User: The target is dihydrofolate reductase from an uncultured Varibaculum species: MKIGMIWAQAAHRVIGDGQKMLWHVPADLKHFKSTTMGSPIIMGRRSFEALGKRALPGRLNIVLTTQADYLANEAQVATSITQALAVAEASGAQKCWITGGARLYAEGMKLADELIVTYLDLDVGDQPGYAHAPEIPLRLWQVDAARSDSESRPTSGDCSRKVVYYQKAGNTGS

The starting minibinder is: MRKYEIKNEEQLRRAAELVKKVLGLEIPESEYTIRGRKAFVPVDDDDDYLTFYVNGASYVAFFRDEEEAERFVRELREILRE

The predicted pose of the binder on its target:
Amino acid sequence: MKIGMIWAQAAHRVIGDGQKMLWHVPADLKHFKSTTMGSPIIMGRRSFEALGKRALPGRLNIVLTTQADYLANEAQVATSITQALAVAEASGAQKCWITGGARLYAEGMKLADELIVTYLDLDVGDQPGYAHAPEIPLRLWQVDAARSDSESRPTSGDCSRKVVYYQKAGNTGS
Amino acid sequence: MRKYEIKNEEQLRRAAELVKKVLGLEIPESEYTIRGRKAFVPVDDDDDYLTFYVNGASYVAFFRDEEEAERFVRELREILRE
């Protein structure tokens, strides 16, 4: 099973505040849907709650929390990233997606096979309590130029965006 | 994108109550005062999701199906038309 991670970030690698999105970029929400549809998605409890505690349709939703008795309607609960991945694999999926938040992206960086990152041409500031995307270790990741935008493109909403696909290097070449 | 403007704080309260009732989306009461220029509810043309945009923040909810989207949009339009 392949493991992907998908996120959007503003300046300073800001991804949100754990409760709401700090921007409105409709084309990126459609990109998220089209990328994840039909695949299991793994998200933290706070991310699930930010969606109204409702499973996203058409996808096996897996909510990661240390609260083993957490109630997640129409979703499965996992207490570790290892357990969440086992649930996704047991569903027969060929691919799953880590969809947030910041801690889960940081943990998943060691496990992922693909990153899909939207770079928003937007500065919302950086304040205490803002969540951040992990740094991408460029020794281990390379841009798939054929799939990636070469520059920011205009879209509806708050800003232009550049979608970049990263693939794990086939070997370290070391 | 079908963009529904919220023009005053009474409409904001009623729209926030609607998203909570229909979609489980919690808009904090601290947002019930419009401090920025505009509040909006952009609704996806394919009825996949909405965004509740207020005070520079976006709260996103996904529709379960087209029937839920049509019901929500109908009720929202009633709130916003007075």

Where do they meet?

Model: The site spans the target's loop from Gln19 to His24, the helix carrying Pro26, Leu29, Lys30 and Lys33, and a patch around Leu51, Arg54 and Leu56. All structures and outcomes here are computed predictions, not measurements.

User: Binder Ala57, in strand 4, rests against target Lys20. How does glycine in its place affect binding strength?

Model: Predicted strength decreases, and the mutant has no reliable pose. Losing the methyl group may cost packing or backbone rigidity in this particular sequence.

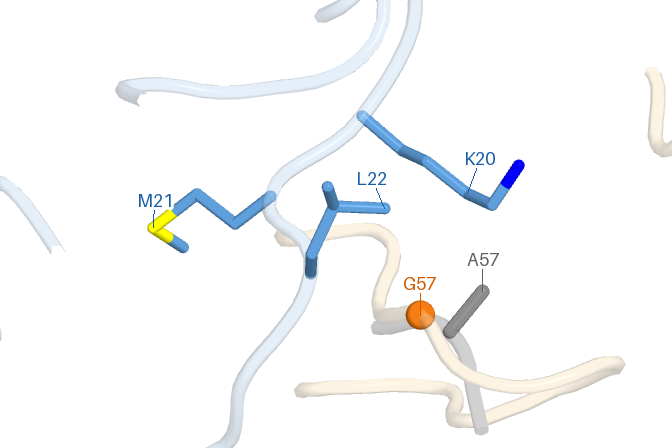
Glycine in place of Ala57 near Lys20, Met21 and Leu22, with the old side chain gray, the new orange and target residues blue. Here and below, any dashes link polar atoms that lie close in one sampled model; the text counts only contacts that most of the models share.

User: Binder Gly24, in a loop, grazes target Gly52 and Arg54. Does histidine there tighten or loosen the modelled complex?

Model: It loosens it greatly, leaving the placement uncertain. The loop may need glycine's small size or backbone freedom.

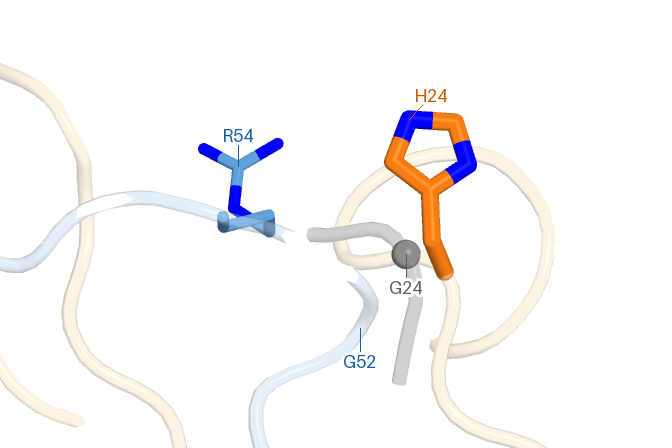
Histidine in place of Gly24, with target Gly52 and Arg54.

User: Binder Glu68, in helix 2, forms a salt bridge with target Arg54. True or false: tryptophan there would outperform the parent sequence.

Model: False, it is predicted to bind far worse. No dependable pose emerges, plausibly because a bulky neutral ring cannot replace the charge pairing.

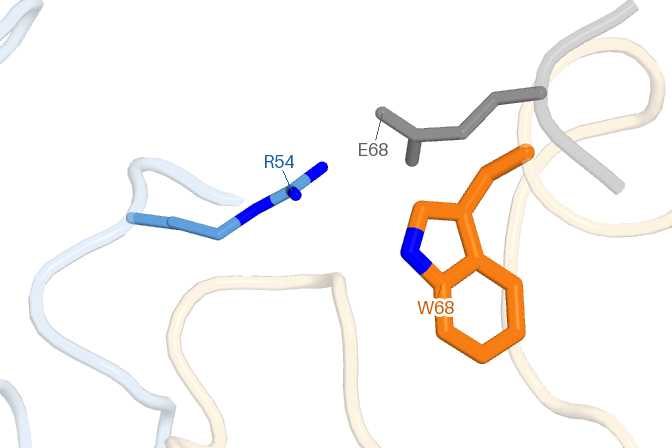
Tryptophan in place of Glu68, laid onto the earlier design's pose, with target Arg54.

User: Binder Pro42, in strand 2, lies against target His24. What is the impact of glycine there?

Model: Predicted binding strengthens, and this becomes the parent sequence. Gly42 makes no lasting contact, but binder Met1 and Phe40 now meet His24, while Ser58 stops packing against target Met21. Removing proline may let its neighbours settle around the histidine.

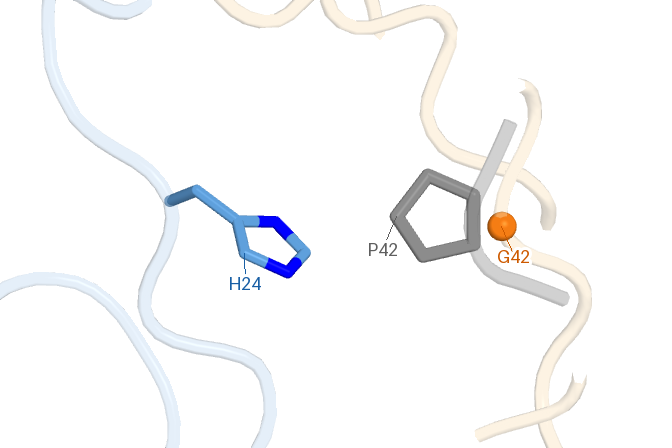
Glycine in place of Pro42, with target His24.

User: Does tyrosine in place of Phe40, that strand 2 contact with His24, tighten or loosen the model?

Model: It loosens it. Tyr40 hydrogen-bonds to His24, but that apparently fails to repay the lost nonpolar packing.

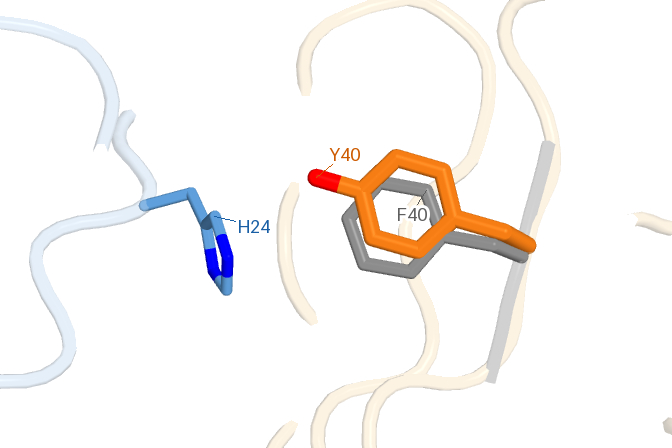
Tyrosine in place of Phe40, with target His24.

User: Binder Tyr49, in strand 3, touches target Leu29 and hydrogen-bonds to the backbone of Pro26. True or false: phenylalanine would outperform it.

Model: True, by a large predicted margin, making this the new parent sequence. The hydrogen bond goes, and the ring lies against Leu29 and Lys30. This spot probably prefers a purely nonpolar group, since burying a hydroxyl means stripping away its water.

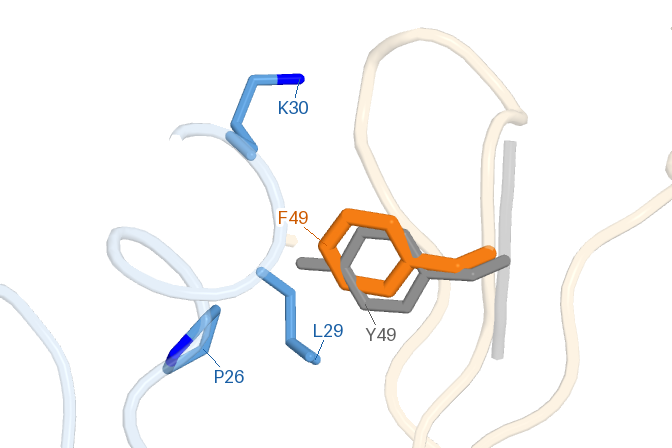
Phenylalanine in place of Tyr49, with target Pro26, Leu29 and Lys30.

User: Binder Gly56, in a loop, skims target Leu22 and Trp23. What does isoleucine there do to binding?

Model: Predicted strength falls. Ile56 only brushes those residues and Met21, so it adds little packing and may strain the loop.

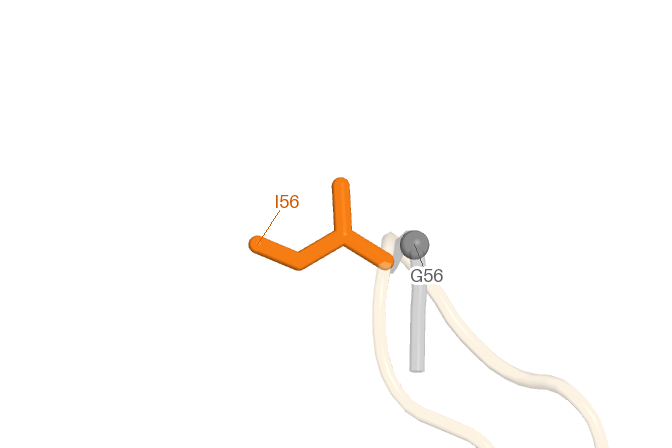
Isoleucine in place of Gly56, with no target residue near enough to draw.

User: Binder Val22, in helix 1, hardly reaches target Arg54. Is the modelled complex tighter or looser with tyrosine?

Model: Neither, it is about the same, so valine stays. Tyrosine is equally marginal to Arg54, suggesting this side chain contributes little.

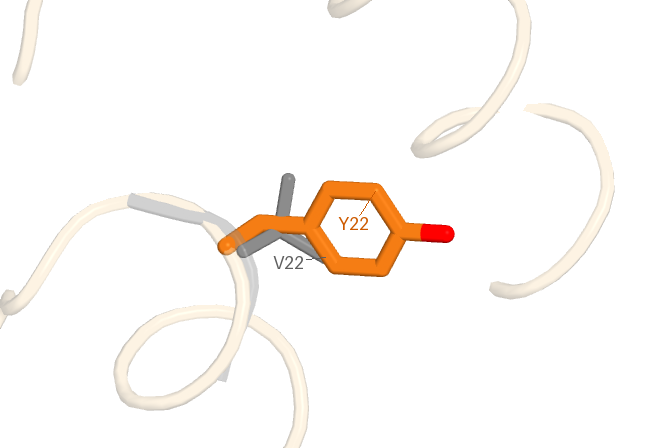
Tyrosine in place of Val22, with no target residue near enough to draw.

User: Binder Ser58, in strand 4, hydrogen-bonds backbone to backbone with target Met21 and also bonds to Trp23's backbone. True or false: glutamate would beat it.

Model: False, they roughly tie in the prediction, and serine stays. Glu58 keeps the Met21 bond, packs against Met21, Trp23 and His24, and hydrogen-bonds to His24. Losing the Trp23 bond and binder Thr51's contact with His24 may cancel those gains.

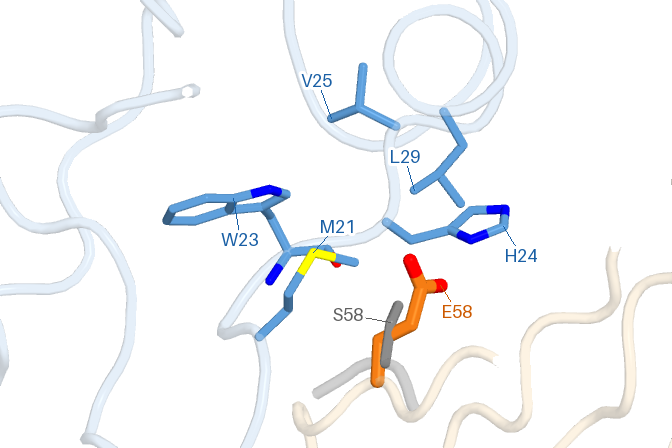
Glutamate in place of Ser58, with target Met21, Trp23, His24, Val25 and Leu29.

User: And what is the effect of arginine in place of that same Ser58?

Model: Predicted binding weakens sharply. Arg58 keeps the Met21 bond, packs much as glutamate does and forms a salt bridge with target Asp158, and new hydrogen bonds appear elsewhere. However, binder Met1 leaves His24 and Pro26, and Phe40 leaves His24. The longer, positive side chain probably disturbs that cluster.

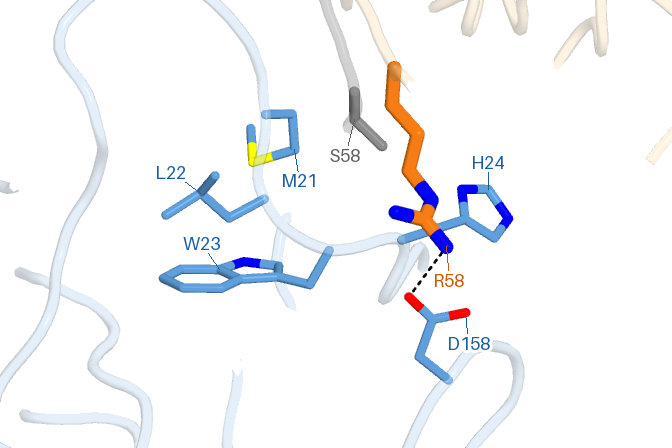
Arginine in place of Ser58, with target Met21, Leu22, Trp23, His24 and Asp158.

User: Binder Leu23, in helix 1, lightly touches target Leu51, Gly52 and Arg54. Does methionine tighten or loosen things?

Model: Neither, the modelled complex is essentially unchanged, so leucine remains. Met23 leans on Arg54, a peripheral contact that seems worth little.

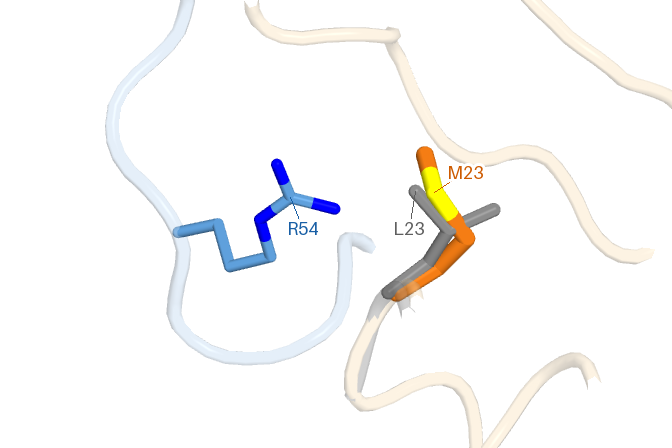
Methionine in place of Leu23, with target Arg54.

User: True or false: proline in place of Ala57, against target Lys20, would outperform the parent sequence.

Model: False, it is expected to underperform. Pro57 still meets Lys20, while binder Met1 loses His24. Proline's constrained backbone may suit this strand poorly.

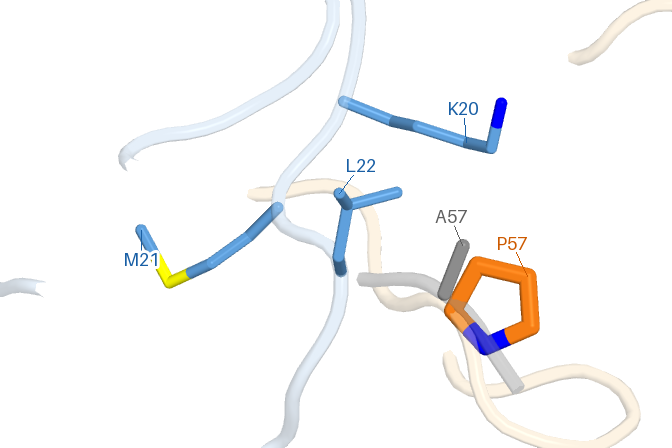
Proline in place of Ala57, with target Lys20, Met21 and Leu22.

User: Binder Phe49 sits on target Leu29 and Lys30. How does isoleucine there affect binding strength?

Model: It is about unaffected in the prediction, so phenylalanine stays. Ile49 holds only Leu29, but binder Asp46 gains a salt bridge to Lys33 and Phe62 a backbone hydrogen bond to Arg54. These may compensate, and an aromatic ring seems optional.

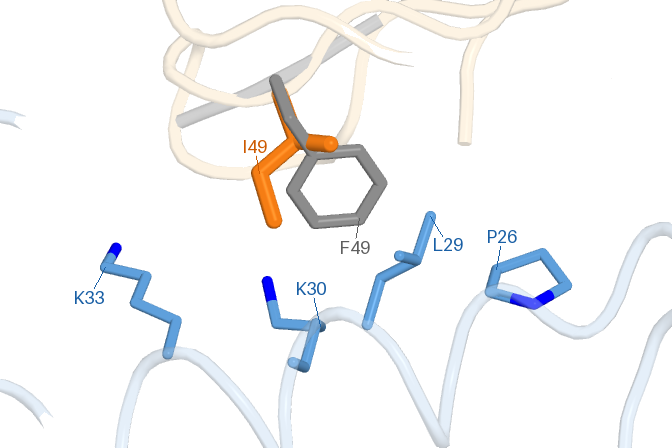
Isoleucine in place of Phe49, with target Pro26, Leu29, Lys30 and Lys33.

User: Ala57 still rests on target Lys20. In the current parent sequence, does glycine there tighten or loosen the model?

Model: It tightens it, and the change is kept. Gly57 only skims Lys20 through Trp23, and binder Met1 loses His24, so contacts do not explain the gain. The same change hurt before Gly42 and Phe49 were present. Perhaps flexibility helps only once the surrounding interface is secure.

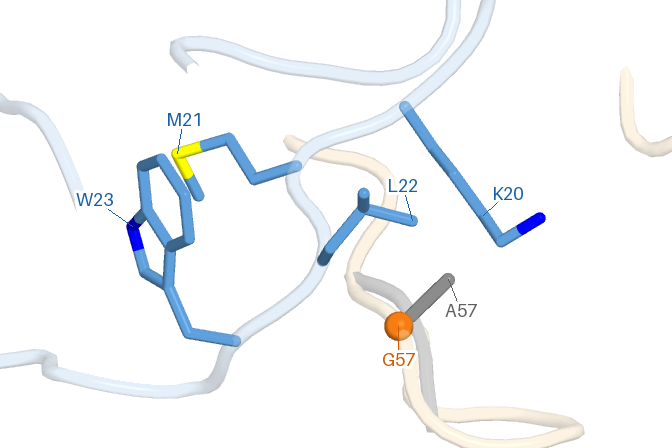
Glycine in place of Ala57, with target Lys20, Met21, Leu22 and Trp23.

User: Binder Asp44, in a loop, packs against target Lys30 and forms a salt bridge with it. True or false: lysine there would do better.

Model: False, it is predicted to do much worse. Lys44 brings a positive charge beside Lys30, binder Asp46 and Asp48 lose their bridges to that residue, and Phe49 slips off Pro26. Repulsion likely unsettles the whole acidic loop.

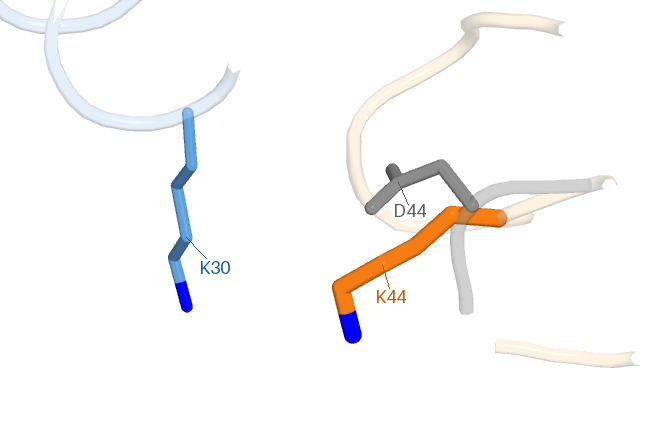
Lysine in place of Asp44, with target Lys30.

User: Binder Phe49 now covers target Pro26, Leu29 and Lys30. What is the impact of valine in its place?

Model: Predicted binding weakens. Val49 scarcely reaches Leu29, and binder Asp44 and Asp46 lose their bridges to Lys30, though Met1 and Ser58 regain some packing. Valine seems too small where isoleucine earlier sufficed.

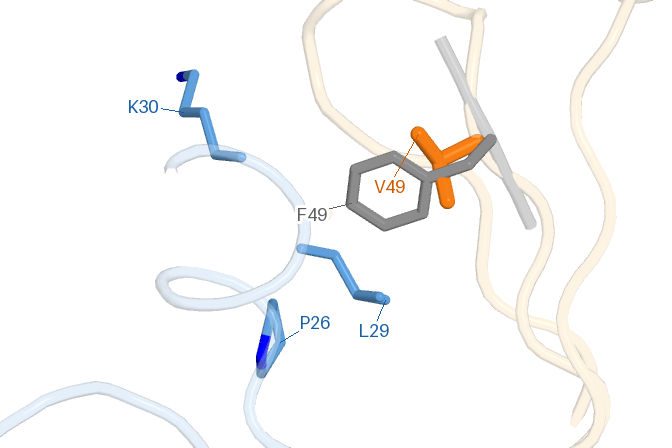
Valine in place of Phe49, with target Pro26, Leu29 and Lys30.

User: Which design comes out best?

Model: The one carrying Gly42, Phe49 and Gly57, which has a confidently modelled interface and is predicted to bind far better than the start: MRKYEIKNEEQLRRAAELVKKVLGLEIPESEYTIRGRKAFVGVDDDDDFLTFYVNGGSYVAFFRDEEEAERFVRELREILRE

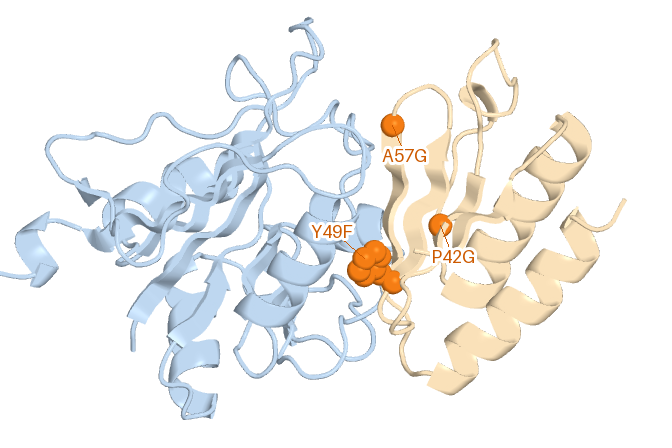
The final complex, with the target pale blue, the binder pale orange and side chains that differ from the start as orange spheres.

User: What does this target want from a binder?

Model: The predictions favor a sizeable nonpolar side chain, phenylalanine or isoleucine, at binder position 49 against target Leu29. They favor acids facing the target's basic residues: Asp44, Asp46 and Asp48 around Lys30 and Lys33, and Glu68 at Arg54. Target His24 is surrounded by Phe40, Thr51 and Tyr53, while Ser58 bonds to the backbone of Met21 and Trp23. Binder Val60 on Leu29 and Phe62 on Phe32, Leu51 and Leu56 add nonpolar packing, though neither is varied here.

Glycine is favored at binder positions 24, 42 and 56, and at 57 only in the improved background. The predictions disfavor positive charge at 44, arginine at 58, tryptophan at 68, proline at 57, valine at 49 and tyrosine at 40 or 49, even when a change brings an extra hydrogen bond or salt bridge.